# Minibinder mutations against an HMA domain-containing protein

A histidine flanked by two nearby cysteines marks the binding site on this target, an HMA domain-containing protein from Pseudomonadota. An 80-residue minibinder faces it with its first and third helices. All structures and binding effects here are computed predictions rather than laboratory measurements.

Target sequence: MIEFEIKDMSCGHCVGAITKAITALDPDAKVQAELPTHRVRVETGVPRAQLEHALRDAGFPPTPVL

Starting binder: SEEAQMRQLEEDIPVITGEVEALERKEGLTKEQKARLRTIARLLREVKRKKAAGEPIEKLSARMDKIVRALARLKLDIAQ

The two are predicted to dock like this:
């Protein structure tokens, strides 16, 4: 289970774009997005770094982890 | 459901419109960024027009998907 904060996830169609970017890497991924909190949870075997790269390429950079 | 998809579209349009209008007021955009913004604004007006003309929700959502992706990438480019 991997969780991201994506501050630019502002609407329902943004959720769709984010979901597509993730499922392009792993068609079996389970994606759950929570618009009010800007959080996305992903059940996948894909490493976090690859997901982050794909999300950034789609225009939805996750908040950096400190 | 199709009703839920249409409700989502109707909720998203004012959000995206507001984001486009905010960027149109922003200073310091490059010519390329302004051109991309104008294209996005035109596509958004087309969604509104096609919705009024009764275009099926699946096609309207696909149009909005393209707009949202283009806007997200533009916002990222501007932030750099």
């Amino acid at each position: 289970m991997i969780e991201f904060e994506i501050k630019d996830m502002s609407c329902g169609h943004c959720v769709g774009a984010i979901t597509k970017a993730i499922t392009a890497l792993d068609p079996d991924a389970k994606v759950q997005a929570e618009l009010p909190t800007h959080r996305v949870r992903v059940e996948t075997g894909v490493p976090r770094a690859q997901l982050e790269h794909a999300l950034r390429d789609a225009g939805f950079p996750p908040t950096p982890v400190l | 459901s199709e009703e839920a998809q249409m409700r989502q579209l109707e909720e998203d349009i004012p959000v995206i419109t507001g984001e486009v209008e905010a960027l149109e007021r922003k200073e310091g955009l490059t010519k390329e960024q302004k051109a991309r913004l104008r294209t996005i604004a035109r596509l958004l007006r087309e969604v509104k027009r096609k919705k009024a003309a009764g275009e099926p929700i699946e096609k309207l959502s696909a149009r909005m998907d393209k707009i949202v992706r283009a806007l997200a990438r533009l916002k990222l480019d501007i932030a750099q």

Each design mutates the current lead, the best binder so far, and is compared with it.

## K31A, D65S, I67V and L76Y

Are K31A, D65S, I67V and L76Y together favourable for binding?

Result: Yes, they are predicted to be favourable, and this design becomes the current lead. On helix 3, Y76 keeps leucine's contact with target P61 and also reaches target R56. S65 gives up a salt bridge to target K20 and only grazes target H13. Positions 31 and 67 make no steady contact before or after. No single mutation can take the credit.

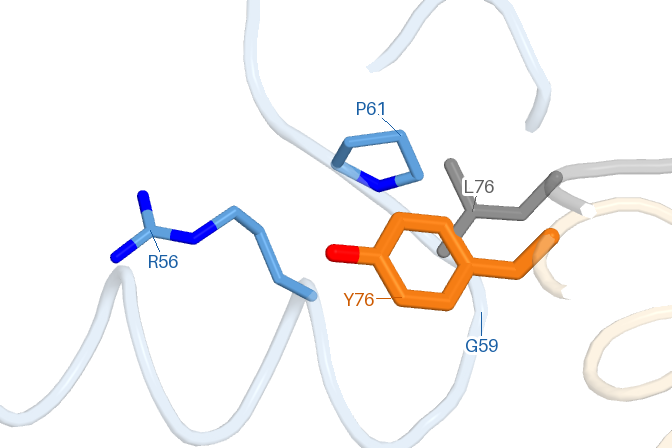
L76Y, with the old side chain gray, the new one orange, and target R56, G59 and P61 blue. These views use one predicted model apiece and draw its polar contacts as dashes; the description keeps to bonds found in a majority of the models.

## V68W

What does V68W do to affinity?

Result: It lowers predicted affinity sharply. V68, on helix 3, rests against target H13 and C14, whereas the tryptophan design cannot be placed reliably. The space probably cannot hold so large a ring.

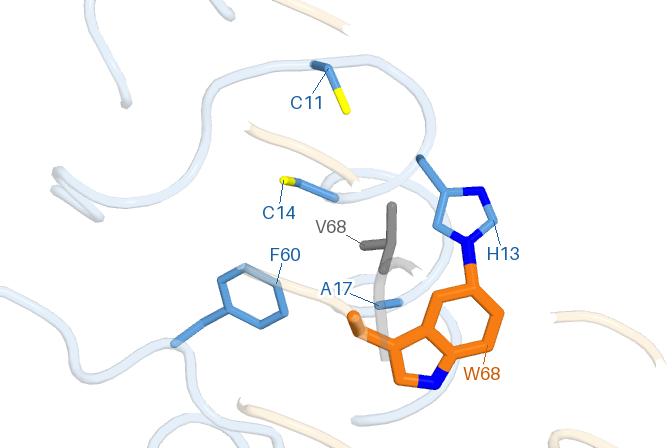
V68W beside target C11, H13, C14, A17 and F60.

## D12S, V15S, V68Y and R73M

Do D12S, V15S, V68Y and R73M strengthen or weaken the complex?

Result: They greatly weaken the modelled complex, leaving its arrangement uncertain. In the current lead, D12 hydrogen-bonds to target G12 and H13, V15 meets target S10, V68 meets target H13 and C14, and R73 brushes target D57 to G59. Lost hydrogen bonds and crowding at 68 are both plausible causes.

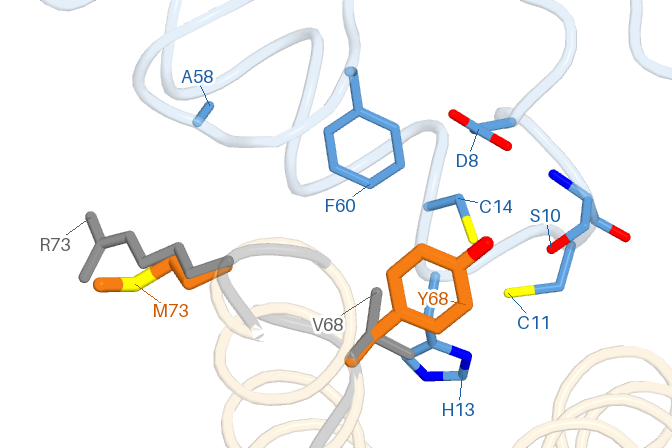
V68Y and R73M, laid onto the earlier design's pose, near target H13, C14, A58 and F60.

## A72N

Could you say whether A72N favours binding?

Result: No, it is predicted to be very unfavourable. On helix 3, asparagine retains alanine's packing against target G59 and F60 and adds a hydrogen bond to the backbone of target D8. These contacts do not explain the loss.

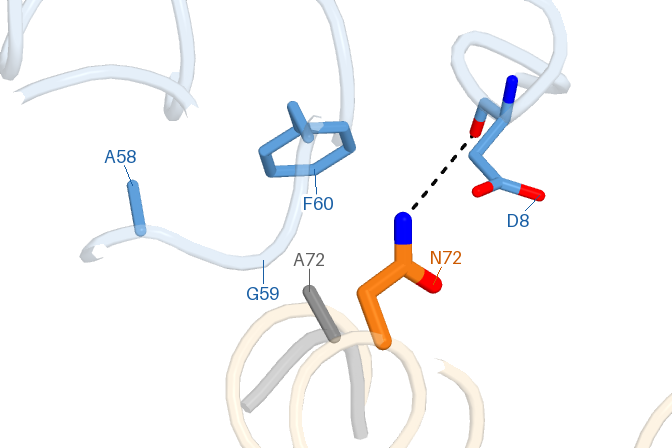
A72N among target D8, A58, G59 and F60.

## Y76I

How does Y76I affect affinity?

Result: It lowers computed affinity. Isoleucine stays against target P61 but touches target G59 in place of R56. A short, branched side chain may cover this patch less well than tyrosine's flat ring.

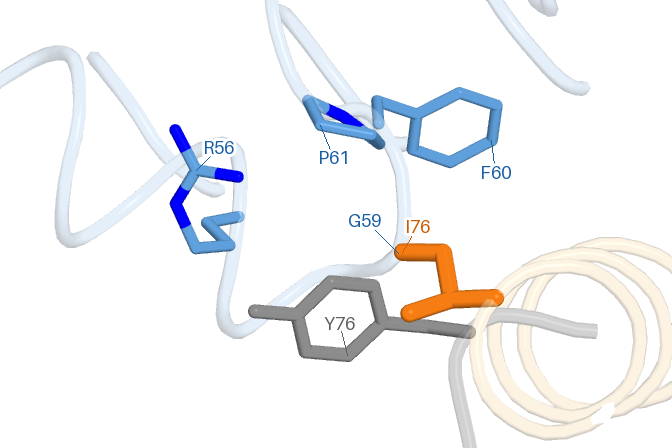
Y76I near target R56, G59, F60 and P61.

## M64H

Does M64H strengthen or weaken the complex?

Result: It is expected to weaken it severely. M64, on helix 3, lies against target H13, and with histidine there no dependable binding arrangement emerges. A flexible, nonpolar chain may fit the target's ring better than a rigid, polar one.

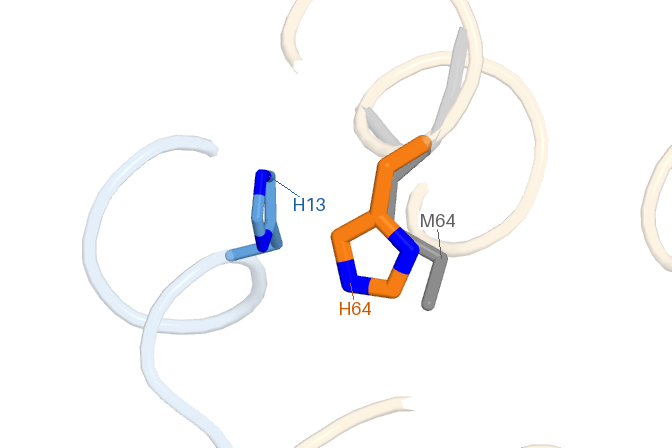
M64H, laid onto the earlier design's pose, beside target H13.

## A72H

Is A72H a favourable change for binding?

Result: Yes, the prediction is favourable, and H72 joins the current lead. Histidine preserves the contacts with target G59 and F60 and extends to target D8 and C14. Its ring seems to bridge the two sides of the site in a way that neither alanine nor asparagine does.

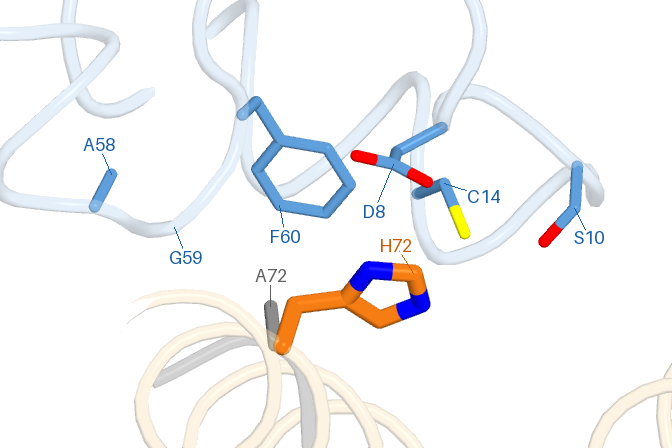
A72H among target D8, C14, G59 and F60.

## D12Y

What does D12Y do to affinity?

Result: It lowers predicted affinity steeply. D12, on helix 1, touches target C11 and hydrogen-bonds to the backbone of target G12 and H13 and to the H13 side chain. The tyrosine design has no reliable placement. A small carboxylate suits the exposed backbone amides at the start of a helix, a role tyrosine probably cannot fill.

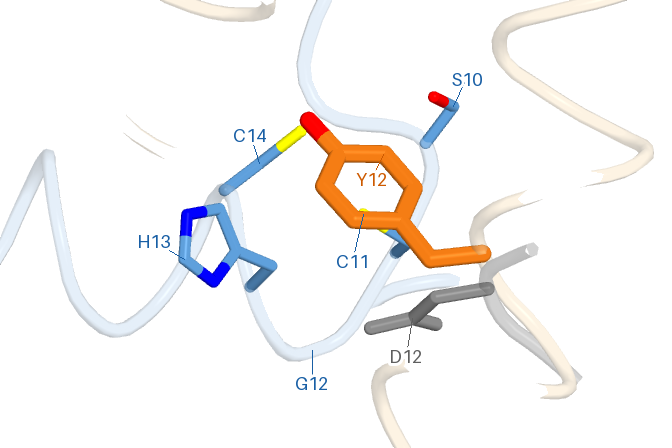
D12Y beside target C11, G12 and H13.

## E19Y

Does E19Y make the complex stronger or weaker?

Result: Weaker, as modelled. On helix 1, tyrosine hydrogen-bonds to target S10 as glutamate does, and also leans against it. However, binder V15 loses target S10, and binder H72 loses target D8 and C14. Accommodating the ring may shift the binder at its neighbours' expense.

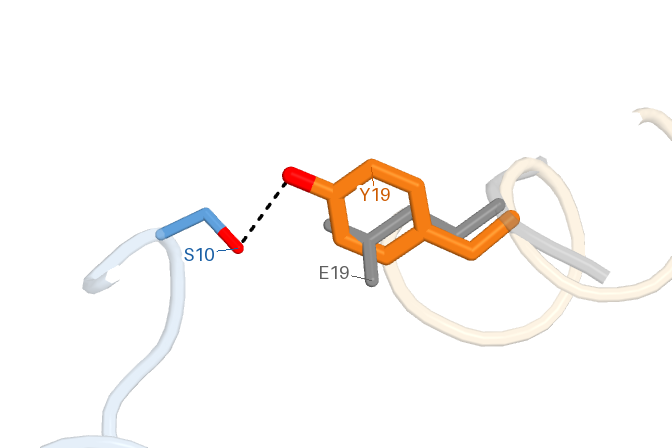
E19Y next to target S10.

## I16H

Would I16H be favourable for binding?

Result: No, it is predicted to be highly unfavourable. I16, on helix 1, covers target C11, while the histidine design finds no convincing fit. The cysteine's sulfur probably prefers a nonpolar neighbour.

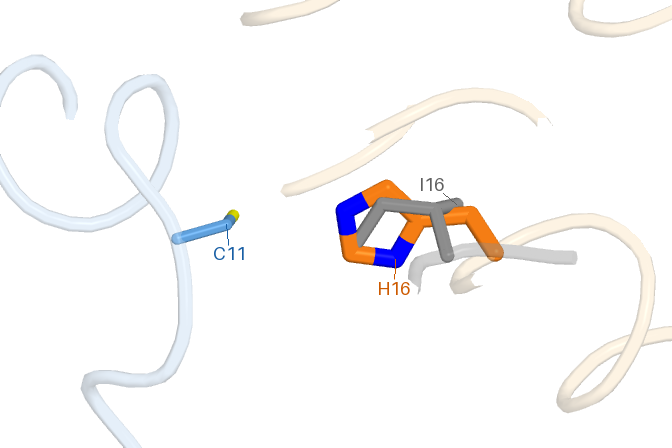
I16H next to target C11.

## Q8M, D12A, E19Q and R73K

What happens to affinity with Q8M, D12A, E19Q and R73K?

Result: Computed affinity falls a long way. In the current lead, Q8 touches target G12, D12 holds target G12 and H13, E19 hydrogen-bonds to target S10, and R73 meets target A58 and the backbone of target D57. The new contacts are too uncertain to read, and the four effects cannot be separated here.

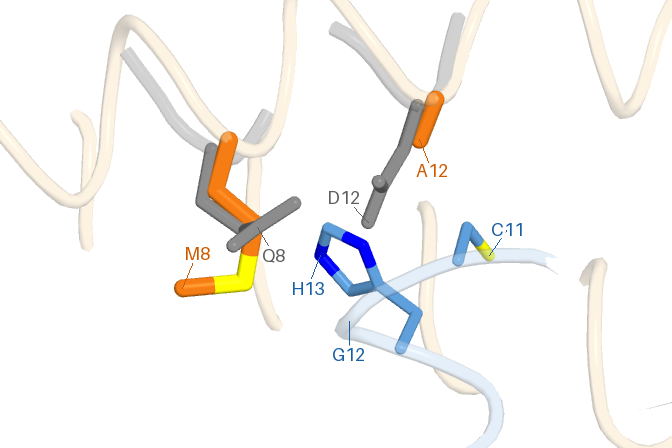
D12A and Q8M near target C11, G12 and H13.

## D12A

Does D12A alone strengthen or weaken the complex?

Result: It weakens the predicted complex drastically, leaving no trustworthy arrangement. Alanine adds no bulk but cannot make aspartate's hydrogen bonds to target G12 and H13. Losing those bonds could therefore account for every setback involving position 12.

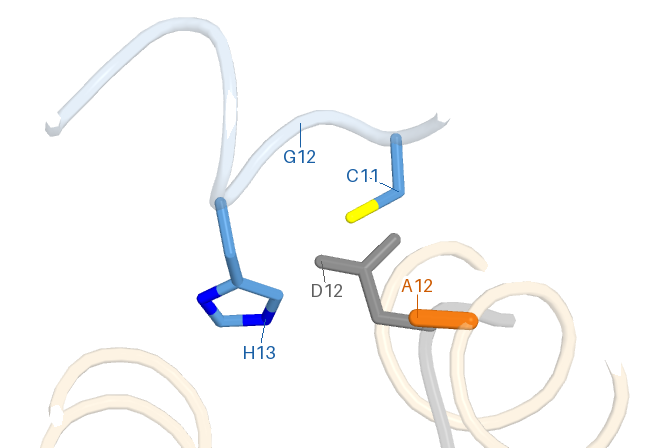
D12A beside target C11, G12 and H13.

## Y76L

Is Y76L, a return to the starting residue, favourable?

Result: No, it is expected to be unfavourable for binding. Here leucine touches target R56 and P61, as tyrosine does, plus target G59. Contact partners alone do not explain the decline, though the ring may offer a better-matched surface.

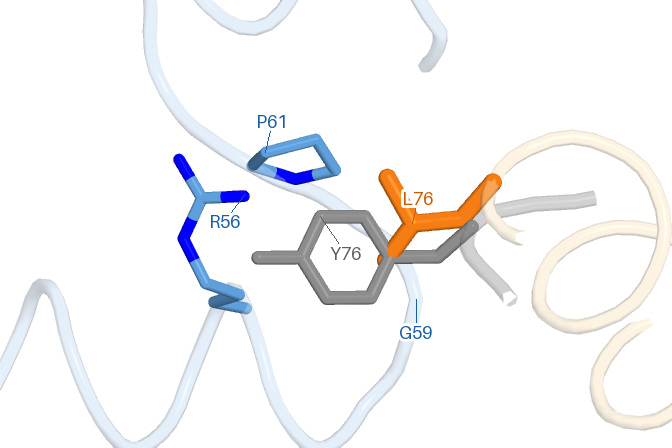
Y76L near target R56, G59 and P61.

## V15Q, S61H, R69V and Y76W

What do V15Q, S61H, R69V and Y76W do to affinity?

Result: They lower modelled affinity greatly. Q15 trades packing against target S10 for hydrogen bonds. H61 keeps serine's hydrogen bond to target H13, and both it and binder D12 now press against that ring. V69 skims target A17 and A58, where arginine skims only A58. W76 keeps target P61 but loses target R56. The added contacts evidently do not compensate, and the cause is not isolated.

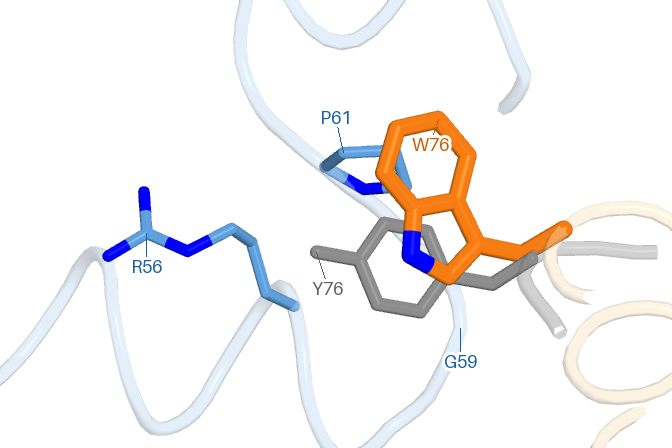
Y76W near target R56, G59 and P61.

## R7A, M64F, A70K and H72A

Do R7A, M64F, A70K and H72A strengthen or weaken the complex?

Result: They weaken the computed complex severely. Positions 7 and 70 still make no steady contact, F64 meets target H13 as methionine does, and binder Y76 gains target G59. A72 loses histidine's reach to target D8 and C14. Undoing that earlier gain probably contributes, though phenylalanine's bulk may too.

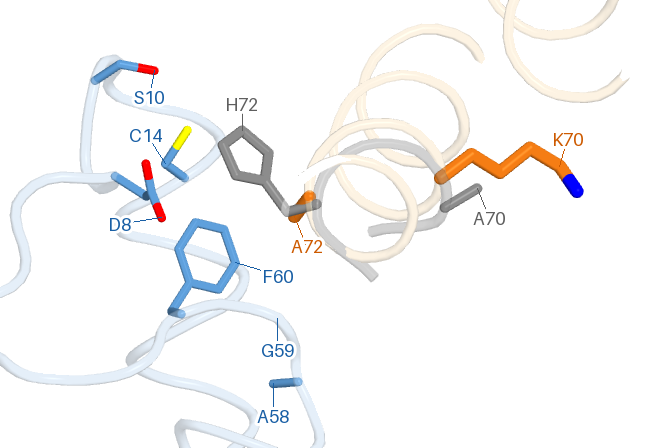
H72A and A70K with target D8, C14, G59 and F60.

## R69E

Could you say whether R69E is favourable for binding?

Result: Yes, it is predicted to be favourable, and this design becomes the current lead. On helix 3, arginine only brushes target A58, whereas glutamate forms a salt bridge with target K20. Binder Y76 also gains target G59. Replacing a positive charge near the lysine with a negative one is the likely benefit.

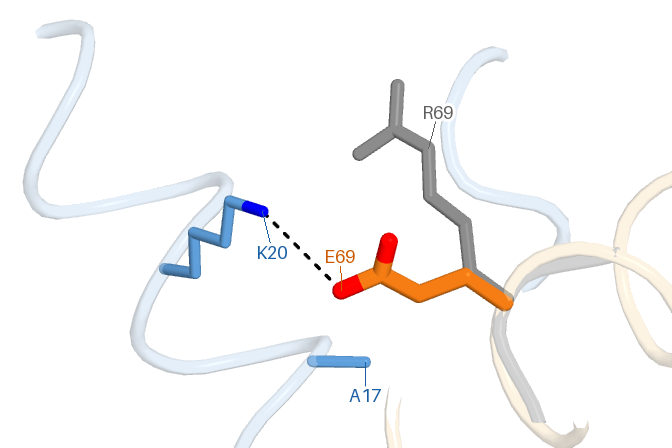
R69E beside target A17 and K20.

## The final design

The best design overall carries K31A, D65S, I67V, R69E, A72H and L76Y. It is predicted to bind far better than the start, with a confidently modelled interface.

Final binder: SEEAQMRQLEEDIPVITGEVEALERKEGLTAEQKARLRTIARLLREVKRKKAAGEPIEKLSARMSKVVEALHRLKYDIAQ

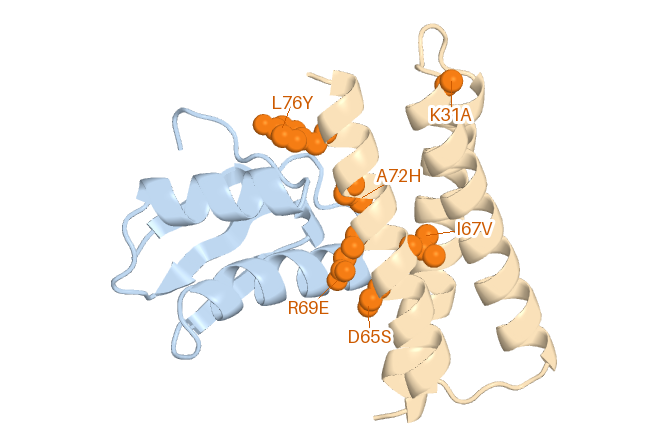
The whole final complex, with the target pale blue, the binder pale orange, and side chains that differ from the start as orange spheres.

## What does this target want from a binder?

On binder helix 1, the predictions favour aspartate at 12 to hydrogen-bond with target G12 and H13, nonpolar isoleucine at 16 against target C11, and glutamate over tyrosine at 19, beside target S10.

On helix 3, they favour methionine at 64 and compact valine at 68 against target H13, a negative charge at 69 facing target K20, histidine at 72 spanning target D8, C14, G59 and F60, and tyrosine over leucine or isoleucine at 76, along target R56 and P61.

They disfavour replacing binder D12, or placing histidine at 16 or 64, a large ring at 68, or asparagine at 72. An extra hydrogen bond or contact does not by itself mean better predicted binding.